The target was a beta/gamma crystallin from Hyphomicrobiales, possibly a single domain of the protein.

Target sequence: MRKTILSVAFGIFGLQAAFADTPVPQAELTKLIRGKSVAIGAGNTAVYGADGRYTFNGGNPGKYRVSTGRICVDFDNGQARCDSIVRDAGSLYLIDGRGFRTQYRPQ

Starting binder sequence: GEYKLSEKQLKKLIEELSKKYKVTKKEFKDGRTNYVVKDEDGNNSVLNAKDDIVDLLPHAPEKEKKKIEKVIEKVAAEQ

Co-folded model of the target and the binder:
Amino acid sequence: MRKTILSVAFGIFGLQAAFADTPVPQAELTKLIRGKSVAIGAGNTAVYGADGRYTFNGGNPGKYRVSTGRICVDFDNGQARCDSIVRDAGSLYLIDGRGFRTQYRPQ
Amino acid sequence: GEYKLSEKQLKKLIEELSKKYKVTKKEFKDGRTNYVVKDEDGNNSVLNAKDDIVDLLPHAPEKEKKKIEKVIEKVAAEQ
Repeated sequence: MRKTILSVAFGIFGLQAAFADTPVPQAELTKLIRGKSVAIGAGNTAVYGADGRYTFNGGNPGKYRVSTGRICVDFDNGQARCDSIVRDAGSLYLIDGRGFRTQYRPQ
Repeated sequence: GEYKLSEKQLKKLIEELSKKYKVTKKEFKDGRTNYVVKDEDGNNSVLNAKDDIVDLLPHAPEKEKKKIEKVIEKVAAEQ
């Protein structure tokens, strides 16, 4: 009786999970960032006050708004920006209007 | 977004930006440098540089970011 268990026959996974960007739902995104700081890397920080205020590295003052997969900031000087916030493989990313991705790490 | 700039092009970029903005510099031990470009309203744009890659972070007001992008693109097109 030769039972060889080919414990390796498995490359079968021909199932590779295709990890795709998933917009972060509004309620979840609010919970992750409201009242929190977000690390952007290389010593850069965005701060999302519980009162709705926004700063970046201690400047760029404004008010932020959260929706599903998106954060917009209305700056005190009357200008604005909106960026997409997605999850990919457990990490969050900010995607700007040109499609460029930045890591987005709530603290 | 990321731009590929030589050392000479980066120096020129900072020189051009300094004509209109207040630019300060912070160097990090990992070889990265942040150039903080401050406008009159206290809005900062950050250029993060390492080697020949310069990354303009997206956290400034969009119109201001676009103004800075035009300067980068002009400098990148020069020899």

All structures were computed rather than measured, as was every verdict on whether a substitution strengthened, weakened or maintained binding.

The first variant, P61->K, ranked far below the starting design. This binder loop proline had packed against target F75 and Q79, and with lysine the complex could not be modelled reliably. A flexible, charged side chain probably made a poor replacement for a rigid ring beside an aromatic surface.

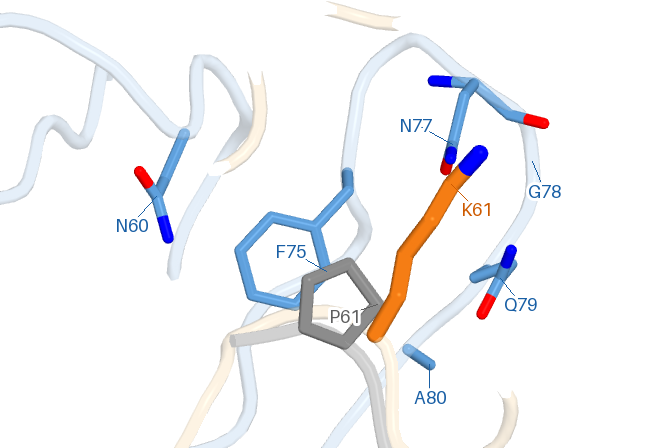
P61->K laid onto the parent's pose near target F75 and Q79, with the old side chain gray, the new one orange and target residues blue. Only one of the repeated predictions is pictured each time, with dashes for its possible hydrogen bonds; the discussion ignores those that don't recur across predictions.

G1->S decreased predicted affinity. The binder's first residue had grazed target F100, and serine added only marginal contact with target D96 and R98. Elsewhere, hydrogen bonds from binder D41 to target N77 and from binder G42 to target N60 disappeared, although the link to so small a change was unclear.

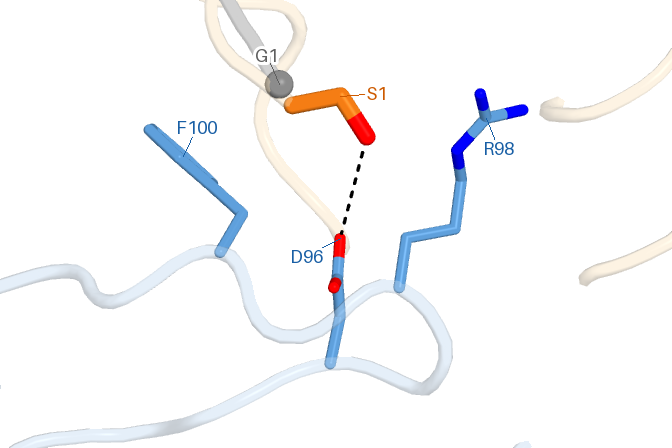
G1->S beside target D96, R98 and F100.

S45->T, in binder strand 4, gave a better predicted binder and became the parent. Neither residue touched the target consistently, so the benefit was presumably indirect, perhaps reflecting the preference of β-branched threonine for strands. Binder P58 gained packing on target F100, and binder K63 and E64 formed hydrogen bonds to target Q79, while binder D41 released target N77.

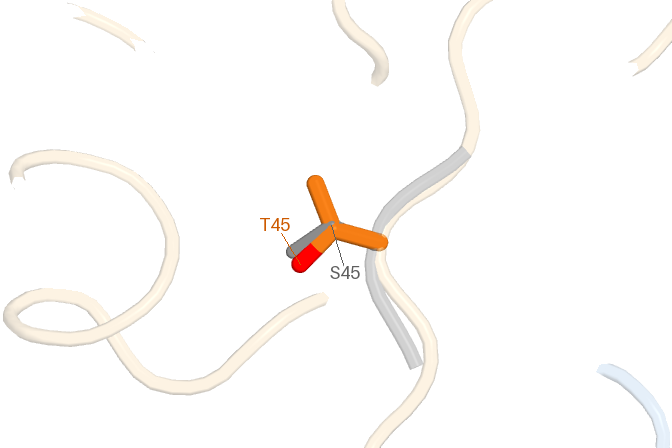
S45->T, with no target residue close enough to be drawn.

Combining E2->M with P58->R made binding much less likely, by the model. Binder E2 had rested on target F100, while the loop residue P58 had packed on target L94, D96, F100 and T102 and bonded through its backbone to target R81. No dependable pose remained. Arginine may have been too large for that site, but the two effects were not separated.

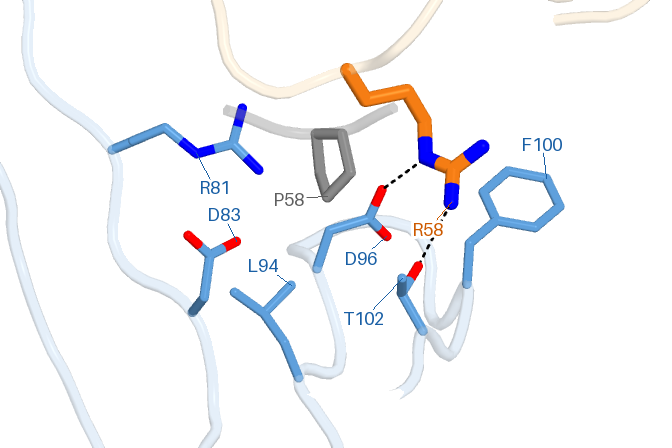
P58->R among target R81, L94, D96, F100 and T102.

The pair L56->M and H59->Q was strongly disfavored by the calculation. Binder position 56 only brushed target F100 with either side chain. In the loop, glutamine kept the histidine's packing on target I40 and F56 and its backbone bond to target N60, but no longer reached target L94. It may have filled this hydrophobic site less well than a ring, though methionine could also have contributed.

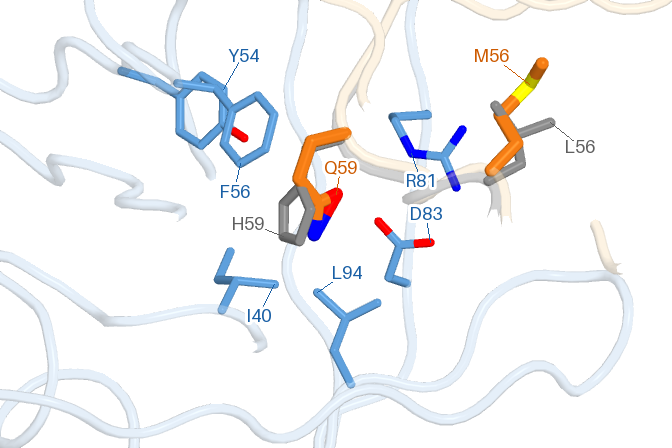
H59->Q and L56->M, with target I40, Y54, F56 and L94.

Y3->Q together with D55->P ranked far lower. Binder Y3 had made little contact with target R98, and D55 had packed on target F100; the variant could not be placed with confidence. Proline lacks an amide hydrogen and may have disrupted binder strand 5, although loss of the tyrosine remained another explanation.

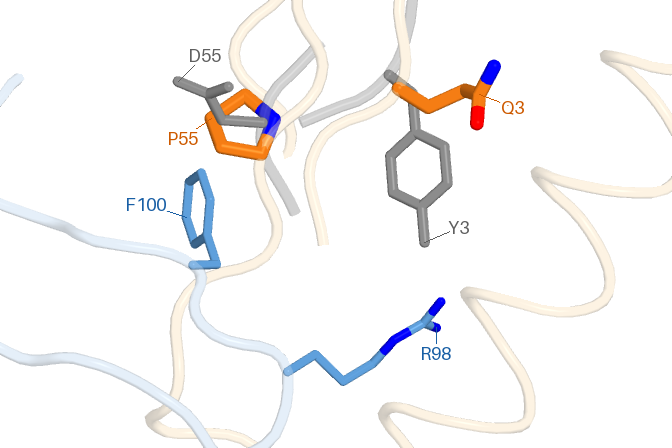
D55->P and Y3->Q laid onto the parent's pose near target R98 and F100.

With N48->L and D55->R, predicted affinity increased, and both were carried into the new parent. In binder strand 4, leucine packed on target A42, which asparagine had scarcely reached, and binder R32 and N34 also settled against that alanine. In strand 5, arginine preserved the packing on target F100 and added a hydrogen bond to the backbone of target R101. A nonpolar partner for alanine and a long hydrogen-bond donor were both plausible sources of the gain.

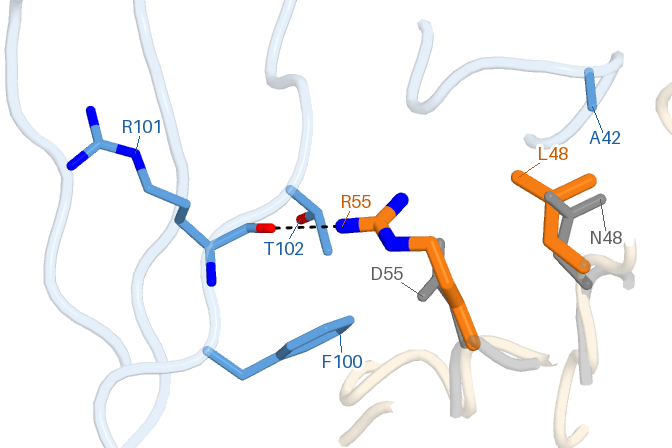
D55->R and N48->L with target A42, F100, R101 and T102.

H59->F produced a much poorer predicted binder. The histidine's contacts with target I40, F56, L94 and N60 vanished as the binder shifted, leaving phenylalanine only glancing off target R70. Binder L48 and R55 also lost their packing. The site thus seemed to need histidine's size or polarity, and not simply an aromatic ring.

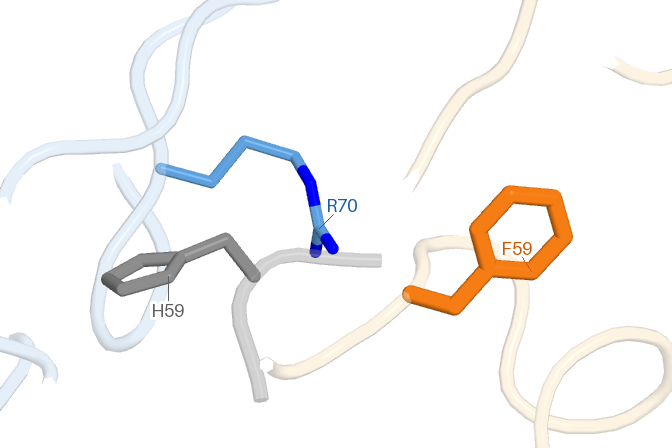
H59->F near target R70, with the old binder laid onto the new pose.

A variant carrying R32->Q and L48->M ranked far beneath the parent. Both original residues, in binder strands 3 and 4, had packed on target A42, whereas both replacements barely met it. Binder N34 also lost its packing there and its hydrogen bond to target N44, suggesting that the whole cluster had loosened.

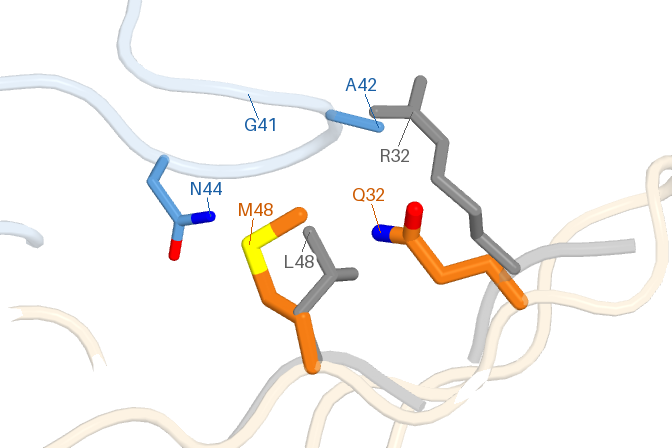
L48->M and R32->Q facing target G41, A42 and N44.

Predicted affinity decreased sharply with P61->A and E64->Q. Alanine still packed on target F75 and Q79, while binder position 64, in helix 2, moved its hydrogen bond from target Q79 to N77. The backbone bond from binder E62 to target Q79 was lost, as was the packing of binder R55. A more flexible loop, the missing charge or both could have been responsible.

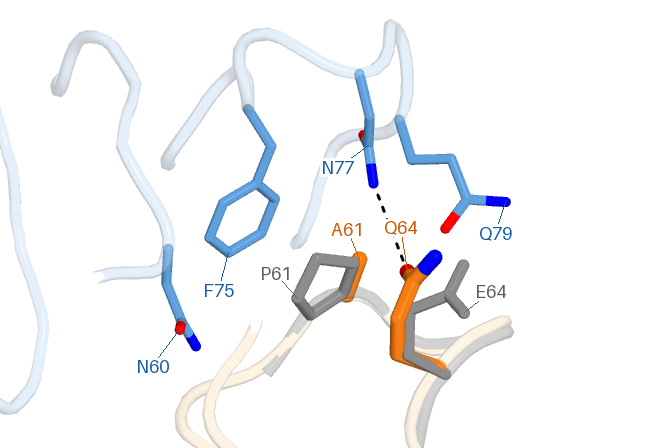
P61->A and E64->Q near target F75, N77 and Q79.

R32->A was disfavored by the calculation. Arginine had lain against target A42, but alanine made no lasting contact with the target. Despite compensating contacts elsewhere, a methyl group appeared too short for this binder position.

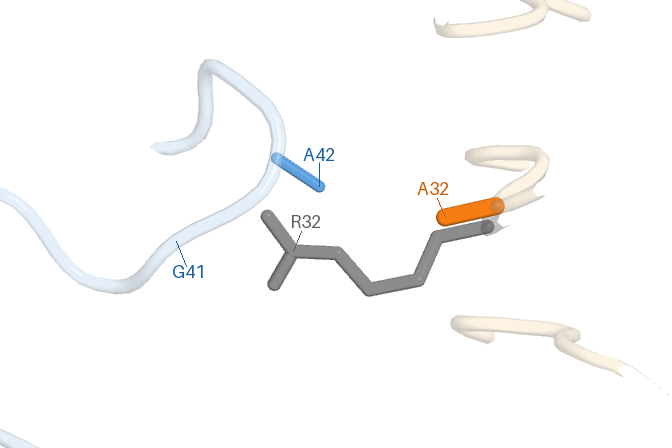
R32->A opposite target G41 and A42.

The K63->W variant, altered in binder helix 2, was much less likely to bind, by the model. Tryptophan retained both the backbone bond and the packing that lysine had made with target Q79, so local contacts did not explain the drop. Its bulk may have disturbed the fit, since binder E64 lost its bond to target Q79 and binder L48 left target A42.

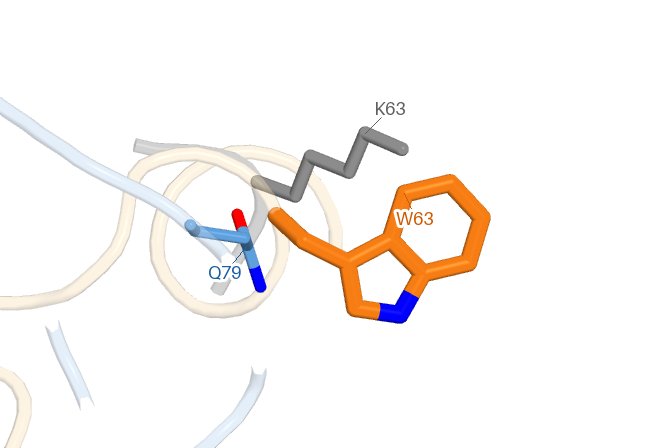
K63->W against target Q79.

Introducing L57->K and E64->I gave a far poorer predicted binder. The binder's loop leucine had only skimmed the target, and lysine added hydrogen bonds to target T102 and the backbone of target I40. However, isoleucine could not maintain the glutamate's bond to target Q79, and binder H59 lost its packing on target L94. The new bonds may not have repaid these losses or the cost of placing a charge beside hydrophobic residues.

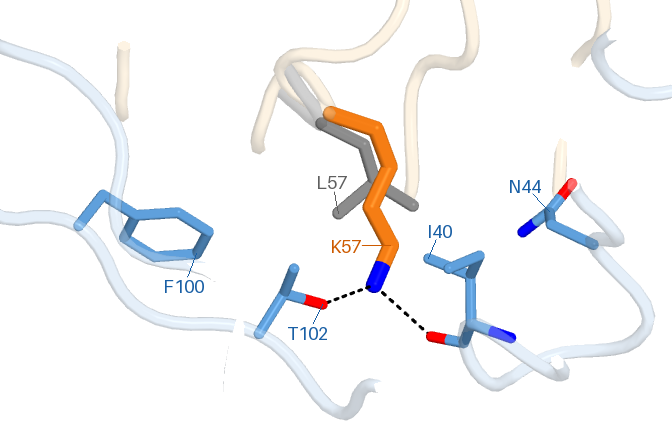
L57->K among target I40, N44, F100 and T102.

E69->Q left predicted affinity essentially unchanged, and the parent was retained. The glutamate in binder helix 2 had formed a salt bridge with target R98, which glutamine hardly touched. That ion pair apparently contributed little, as is common for solvent-exposed charges.

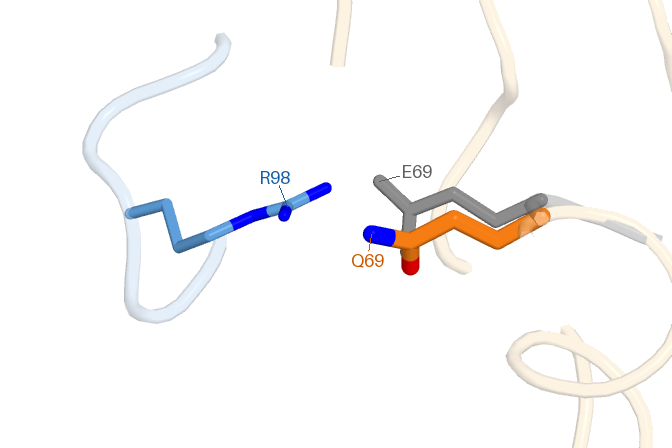
E69->Q next to target R98.

The double substitution L48->Q and A60->G ranked lower. Polar glutamine gave up the leucine's packing on target A42, and binder N34 lost its packing there too. Glycine kept the binder loop's backbone bond to target R81 but may have added flexibility, so the decline could not be assigned to either change.

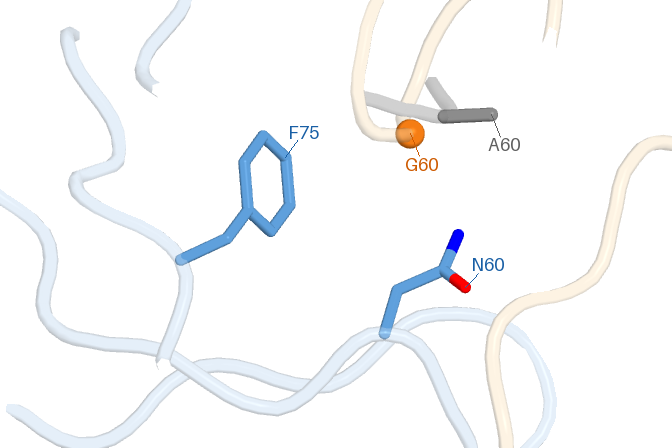
A60->G near target N60 and F75.

F28->V, in binder strand 2, decreased predicted affinity. Valine still packed on target A42, but binder R32 and N34 no longer did. The larger phenylalanine may have helped organize these neighbors around the target loop.

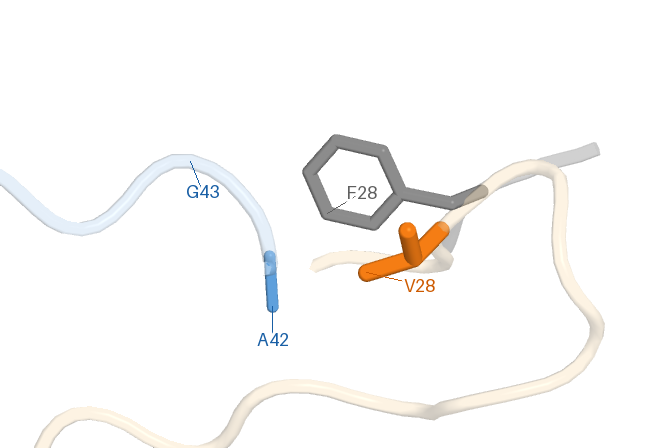
F28->V beside target A42 and G43.

R55->V made binding less likely, by the model. Valine preserved the packing on target F100 but could not hydrogen-bond to the backbone of target R101, and binder H59 lost its contact with target L94. This suggested that arginine's reach and polar tip were useful in their own right.

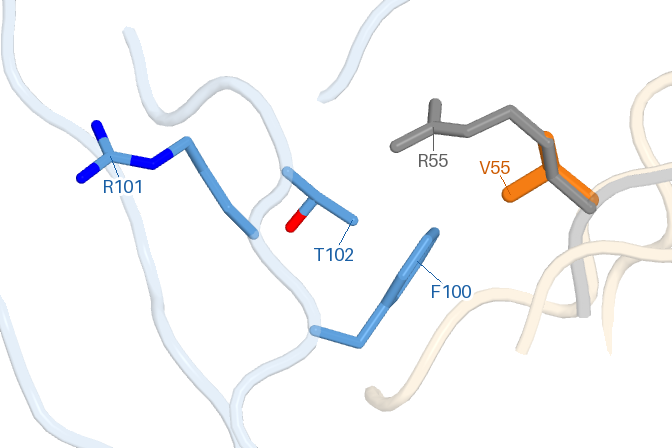
R55->V with target F100, R101 and T102.

The calculation heavily disfavored V46->M in binder strand 4. Valine had packed on target N44 and F56, whereas methionine lay against target F56 and N57. Hydrogen bonds from binder G42, N44 and P58 to target N60, N57 and R81, respectively, were lost. The longer side chain may have wedged the two surfaces apart.

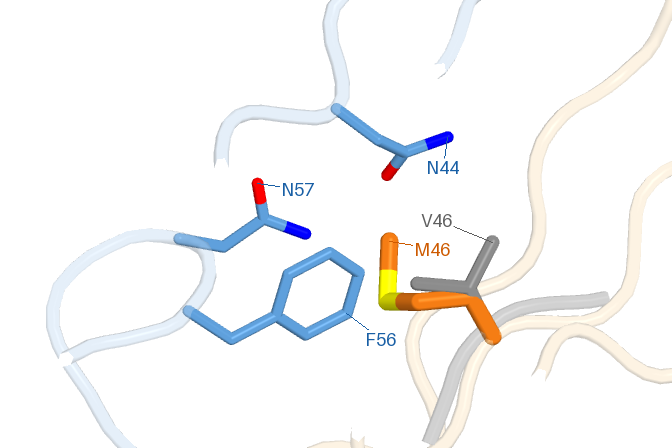
V46->M against target N44, F56 and N57.

R32->L ranked about level with the parent and was not adopted. Leucine made only slight contact with target A42, where arginine had packed. Taken with the alanine variant, this suggested that binder position 32 benefited from some bulk but did not need a charge.

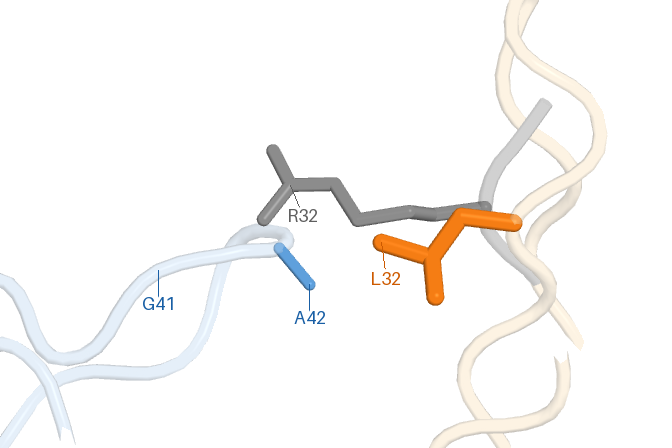
R32->L near target G41 and A42.

The best design overall carried S45->T, N48->L and D55->R. It ranked far above the starting design, and its interface was predicted with confidence.

Final binder sequence: GEYKLSEKQLKKLIEELSKKYKVTKKEFKDGRTNYVVKDEDGNNTVLLAKDDIVRLLPHAPEKEKKKIEKVIEKVAAEQ

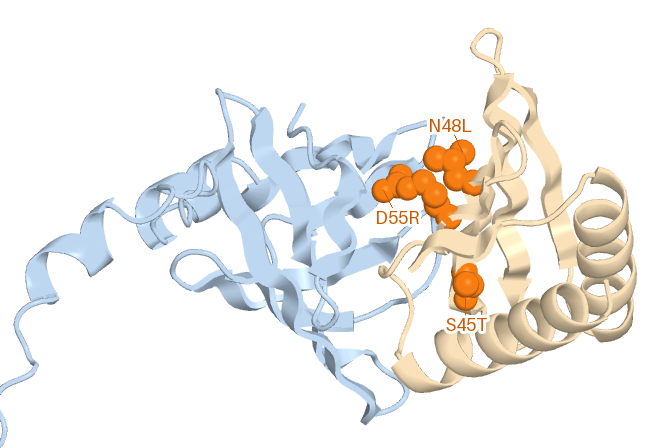
The final complex, with the target pale blue, the binder pale orange and side chains that differ from the start as orange spheres.

The predictions favored a binder anchored by its loop at positions 58–61: proline against target D96, F100 and T102, histidine against target I40, F56 and L94, and a second proline against target F75 and Q79, with backbone hydrogen bonds to target N60 and R81. On the binder's strands, they favored compact valine at 46 against target F56, threonine at 45, and arginine at 55 to span target F100 and the R101 backbone. Target A42 was best served by phenylalanine at binder position 28, arginine or leucine at 32, and leucine at 48, though support for the last came only from paired substitutions. Near target Q79, the calculations favored keeping binder K63 and, less certainly, E64, whereas the charge at binder position 69 appeared dispensable. They argued against replacing the loop's histidine or prolines, lengthening residue 46, placing tryptophan at 63, or trimming residues 28, 32 and 55 to small side chains.